# Nanobody substitutions at the surface of an extradiol dioxygenase subunit

The target was subunit B of a class III extradiol ring-cleavage dioxygenase from Gammaproteobacteria, or possibly one domain of it.

Target sequence: MSNIAFVSHGGGPLPVLGDPAHTELVNTLKSLSTELPAKPSVIVVVSAHWETDGFEITASAQPDLLYDYYGFPDESYKLTYPALGAPELAQELTNKLSKNGIKARLNKVRGYDHGVFIPLMLMYPDASIPVLEVSVDNTLDPELHWKMGEELGRALPDDALIIGSGFSFHNMRAFFSPKTGSFKSVVNHFQTWLDDTITQESFSVEDVKERWKGWADIDGGRFCHPREEHLIPAIVCHGAAQKQGSAIPFEALGVEARHFKW

The starting binder was a 122-residue nanobody (VHH): AVQLQASGGGFVQPGGSLRLSCAASGFIGFIKRMGWFRQAPGKEREFVSAIKLVTGTTYYADSVKGRFTISRDNSKNTVYLQMNSLRAEDTATYYCAADLVDDGEFDDPDYWGQGTQVTVSS

The site on the target combined a loop running from D68 to F72, a helical patch around L14, M172, R173 and F176, and another loop carrying R227. The nanobody's CDR2 and nearby framework met the first loop, CDR1 spanned that loop and the helical patch, and CDR3 reached both arginines. Residues are numbered sequentially along each chain, not by an antibody scheme.

All structures and binding effects described here were computed, not measured. Each round was compared with the reference, meaning the best design up to that point.

## The CDRs across the site

Round 1 tried L100F, which was predicted to impair engagement with the target. In the reference, L100 of CDR3 rested against target R173 and F176. The variant could not be placed reliably, so its contacts were unknown. A rigid phenyl ring may have fitted poorly where the smaller leucine sat.

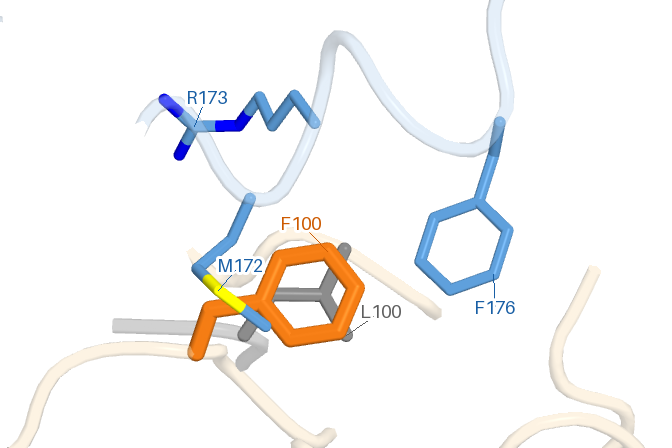
Binder L100F beside target M172, R173 and F176, with the old side chain in gray, the new one in orange and target residues in blue. Each close-up shows one of several predicted models, with close polar atoms joined by dashes; the description keeps to bonds found in a majority of the models.

In round 2, the binder bearing G29D was predicted to engage far less tightly than the reference. G29 of CDR1 had grazed target Y70, G71 and F72, and the variant gave no dependable binding geometry. Aspartate plausibly added bulk and charge where there was little room, or disturbed a backbone shape that needed glycine.

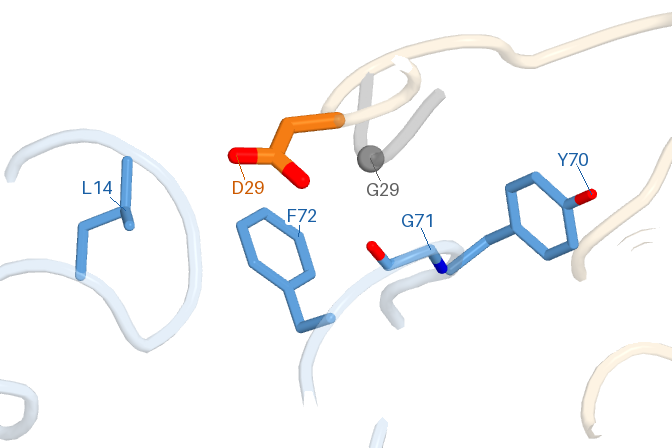
Binder G29D with target L14, Y70, G71 and F72.

Round 3 put V54Y in the binder: likely a far poorer binder than the reference. V54 of CDR2 had lain against target D68 and Y69, whereas the tyrosine variant's position was uncertain. This suggested that the spot could not accommodate a large ring.

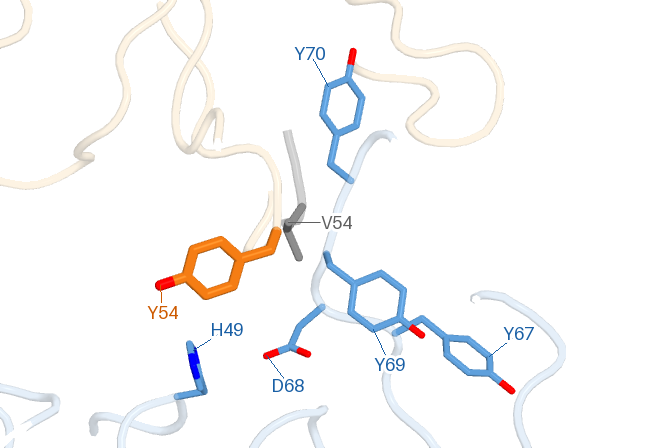
Binder V54Y with target H49, Y67, D68, Y69 and Y70.

With I28V in place in round 4, the binder was predicted to underperform the reference. I28 of CDR1 had contacted target G71, and no trustworthy complex emerged with valine. Shortening the side chain by one carbon might have loosened that contact, but the cause remained unclear.

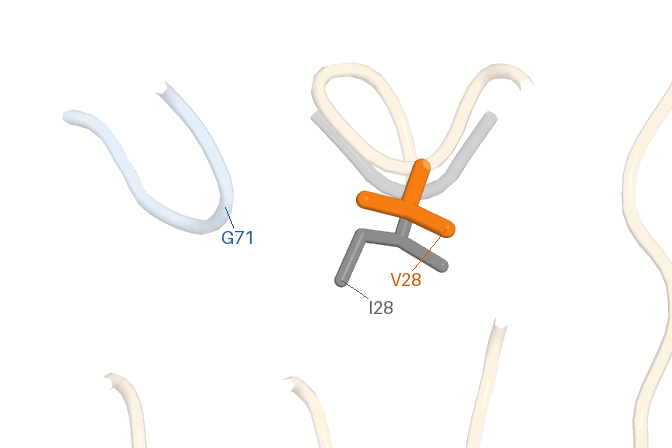
Binder I28V next to target G71.

In round 5, the predicted effect of D110R on binding was a reduction relative to the reference. D110 of CDR3 had leaned on target R173 and formed a salt bridge with it. The variant's placement was unresolved, but reversing the charge presumably exchanged attraction for repulsion.

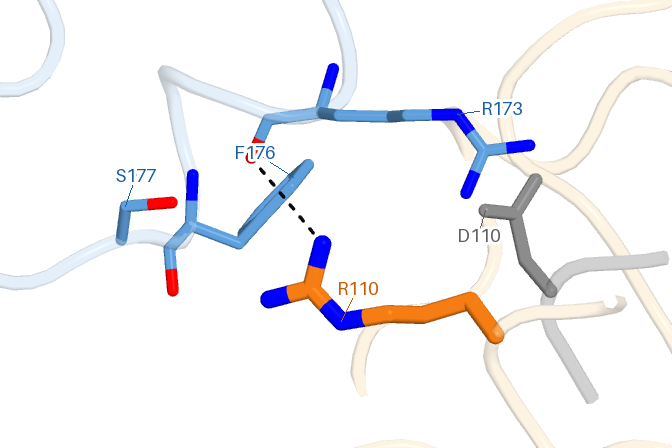
Binder D110R with target R173, F176 and S177.

## Along the target's tyrosine loop

Round 6 tried I28T, which was expected to leave engagement about the same as the reference's. Threonine lacked isoleucine's contact with target G71 and found no consistent partner. Around target Y70, binder N74 lost contact, while binder R72 gained contact and binder D73 gained a backbone hydrogen bond. These changes may have offset one another. The starting design remained the reference.

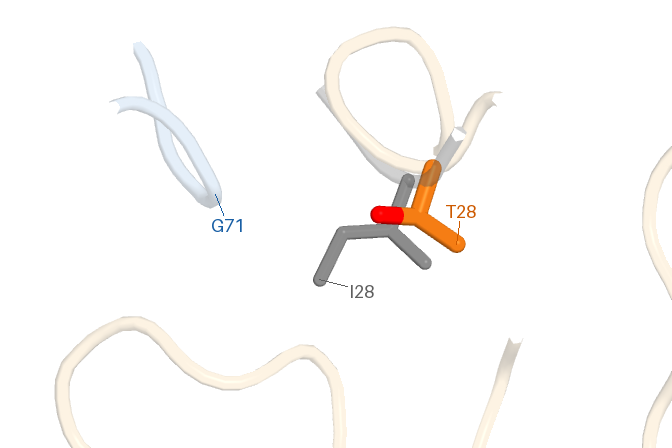
Binder I28T next to target G71.

In round 7, the binder bearing I31L was predicted to engage more tightly than the reference. I31 of CDR1 had made no persistent contact, whereas leucine settled against target Y70. The two side chains are the same size, so moving the branch point outward probably helped nonpolar surface reach the tyrosine. I31L was carried forward.

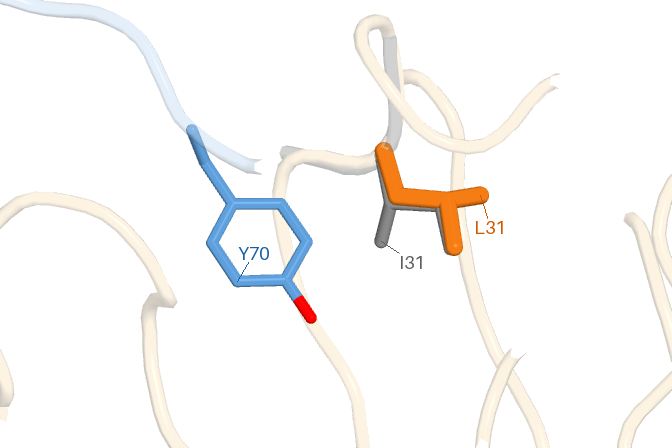
Binder I31L next to target Y70.

Round 8 put V54F in the binder: likely a far poorer binder than the new reference. Valine's fit against target D68 and Y69 gave way to an uncertain complex. Phenylalanine lacks tyrosine's hydroxyl yet fared similarly, which pointed to ring bulk as the shared problem.

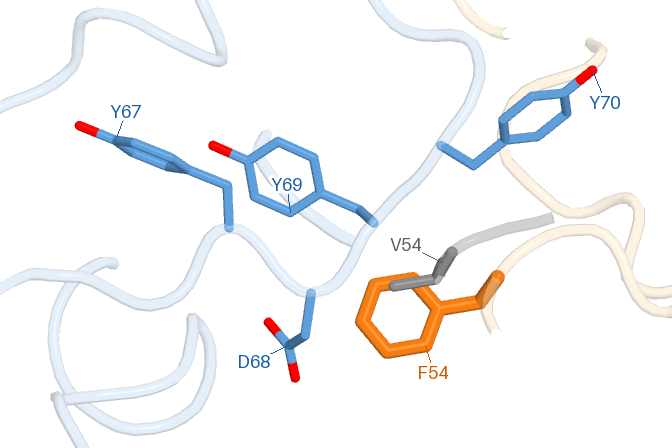
Binder V54F with target Y67, D68, Y69 and Y70.

## CDR1 between the helical patch and the loop

With F30K in place in round 9, the binder was predicted to fall far short of the reference. Binder F30 had nestled among target G11, L14, M172 and F176, and the lysine variant had no reliable placement. The substitution probably cost aromatic packing while bringing a charge to a largely nonpolar surface.

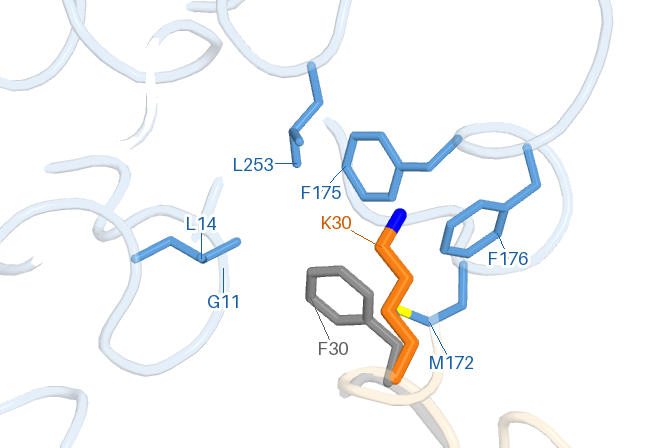
Binder F30K, laid onto the earlier design's pose, with target G11, L14, M172, F175, F176 and L253.

In round 10, the computed effect of F30N on binding was a large reduction from the reference. No credible arrangement replaced phenylalanine's contacts with the helical patch. Because asparagine is neutral, charge alone could not explain both results at this position, and loss of the large hydrophobic ring was the likelier common cause.

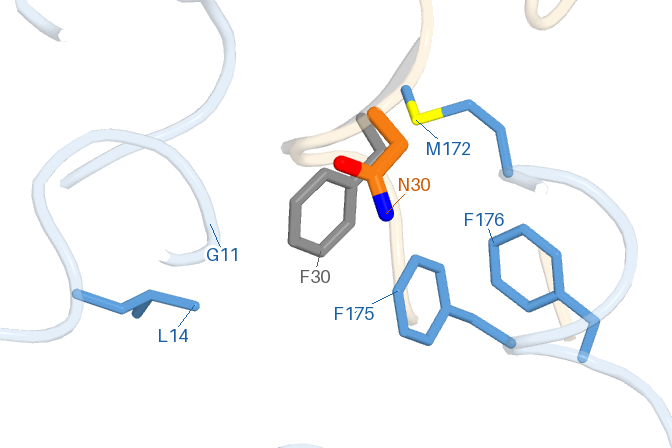
Binder F30N with target G11, L14, M172, F175 and F176.

Round 11 tried I28L, which was predicted to enhance engagement over the reference. By then binder I28 lay against target Y70 and G71, and leucine only brushed them. Elsewhere, binder F30 gained contact with target F72, and binder framework residue N77 gained a hydrogen bond to target Y70.

Direct packing at position 28 did not explain why valine was worse, threonine neutral and leucine better. Leucine, the only one without a branch at the beta carbon, may have let neighboring residues settle differently, although it was also the only one tested alongside I31L. I28L joined the reference.

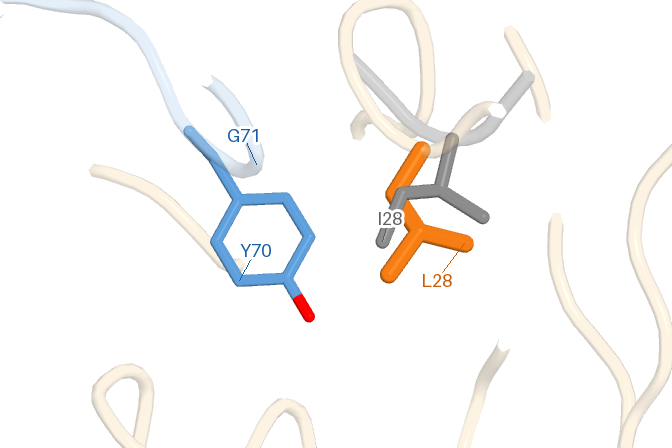
Binder I28L with target Y70 and G71.

## Around the target's arginines

In round 12, the binder bearing K32R+D99W+D103Y was predicted to engage more tightly than the reference. In CDR1, R32 skimmed target M172 just as lysine had. In CDR3, D99 had begun with a salt bridge to target R173 but was only marginally in contact by this stage, and W99 had no regular partner on the target.

Binder Y103 stayed against target R227 while giving up aspartate's salt bridge, and binder D108 gained a backbone hydrogen bond to target R173. Aromatic rings can pair favorably with arginine, which may have compensated for the lost charge pair. No substitution was tested alone, so none could be credited individually. All three were carried forward.

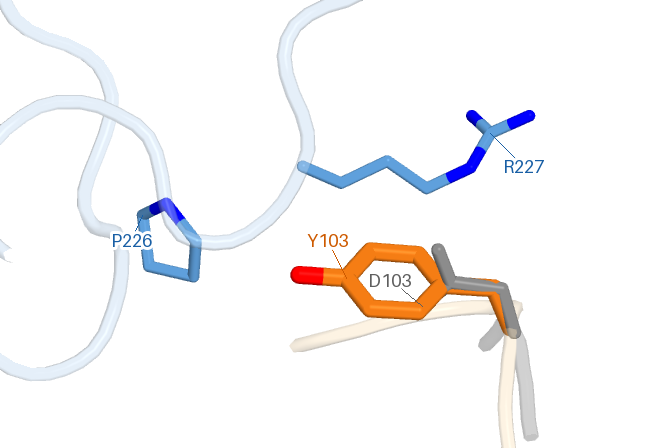
Binder D103Y with target P226 and R227.

## CDR2 against the tyrosine loop

Round 13 put L53I in the binder: likely a poorer binder than the reference. Both leucine and isoleucine contacted target Y70, but binder L31 lost its own contact with that tyrosine. Branching closer to the backbone may have upset the way the two binder residues shared Y70. L53 was retained.

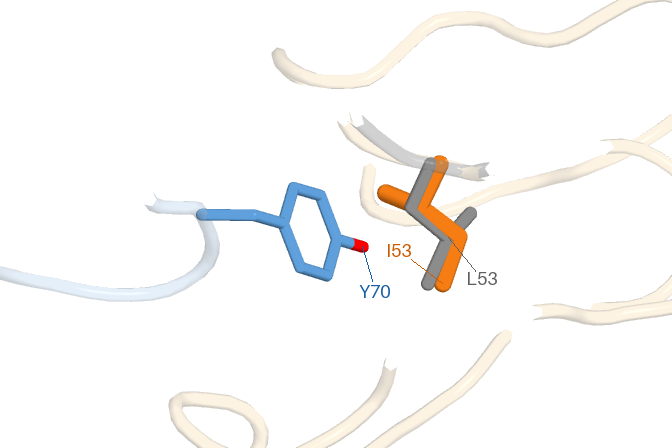
Binder L53I next to target Y70.

With V54N in place in round 14, the binder was predicted to underperform the reference by a wide margin. Valine had sat against target D68 and Y69, whereas asparagine only grazed D68, and binder F27 lost contact with target F72. Together with the aromatic variants, this suggested that position 54 needed to be both compact and nonpolar. V54 was retained.

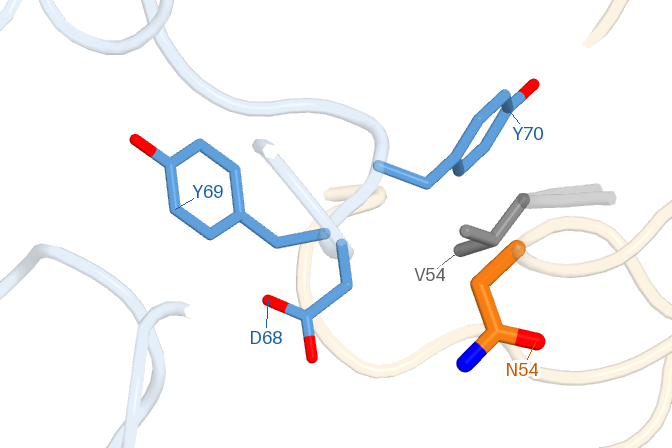
Binder V54N with target D68, Y69 and Y70.

## The whole interface

The best design came from round 12 and carried I28L+I31L+K32R+D99W+D103Y. It was predicted to bind far better than the start, and its interface was modelled with confidence.

Final sequence: AVQLQASGGGFVQPGGSLRLSCAASGFLGFLRRMGWFRQAPGKEREFVSAIKLVTGTTYYADSVKGRFTISRDNSKNTVYLQMNSLRAEDTATYYCAAWLVDYGEFDDPDYWGQGTQVTVSS

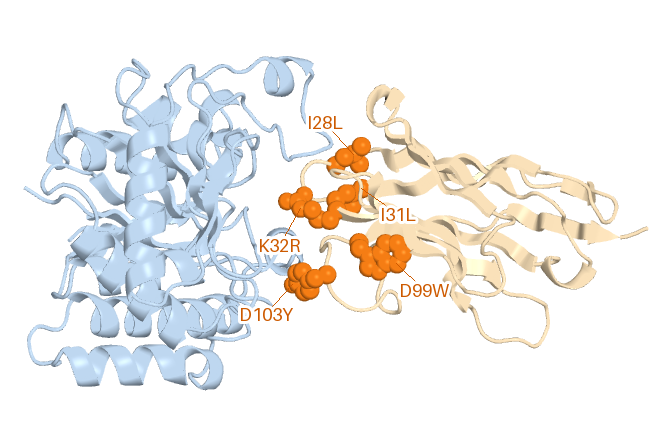
The final complex, with the target in pale blue, the binder in pale orange and side chains that differ from the start as orange spheres.

At the target's helical patch, the predictions favored a large hydrophobic ring at binder position 30, where phenylalanine finished against target G11, M172, F175, F176 and L253. Binder F27 and L100 also covered target F176. Along the tyrosine loop, they favored binder leucines at 31 and 53 against target Y70, supported by framework N74 and N77, and a compact, nonpolar valine at 54. In CDR1, leucine at 28 and glycine at 29 were preferred despite little direct contact.

For target R173, the predictions favored an acidic partner at binder position 110, accompanied by a backbone hydrogen bond involving binder D108. Target R227 accepted a tyrosine at binder position 103, at least alongside K32R+D99W. The binder changes to avoid, by these predictions, were polar or charged residues at 30, aromatic rings or asparagine at 54, and aspartate at 29, followed by valine at 28, isoleucine at 53, phenylalanine at 100 and charge reversal at 110.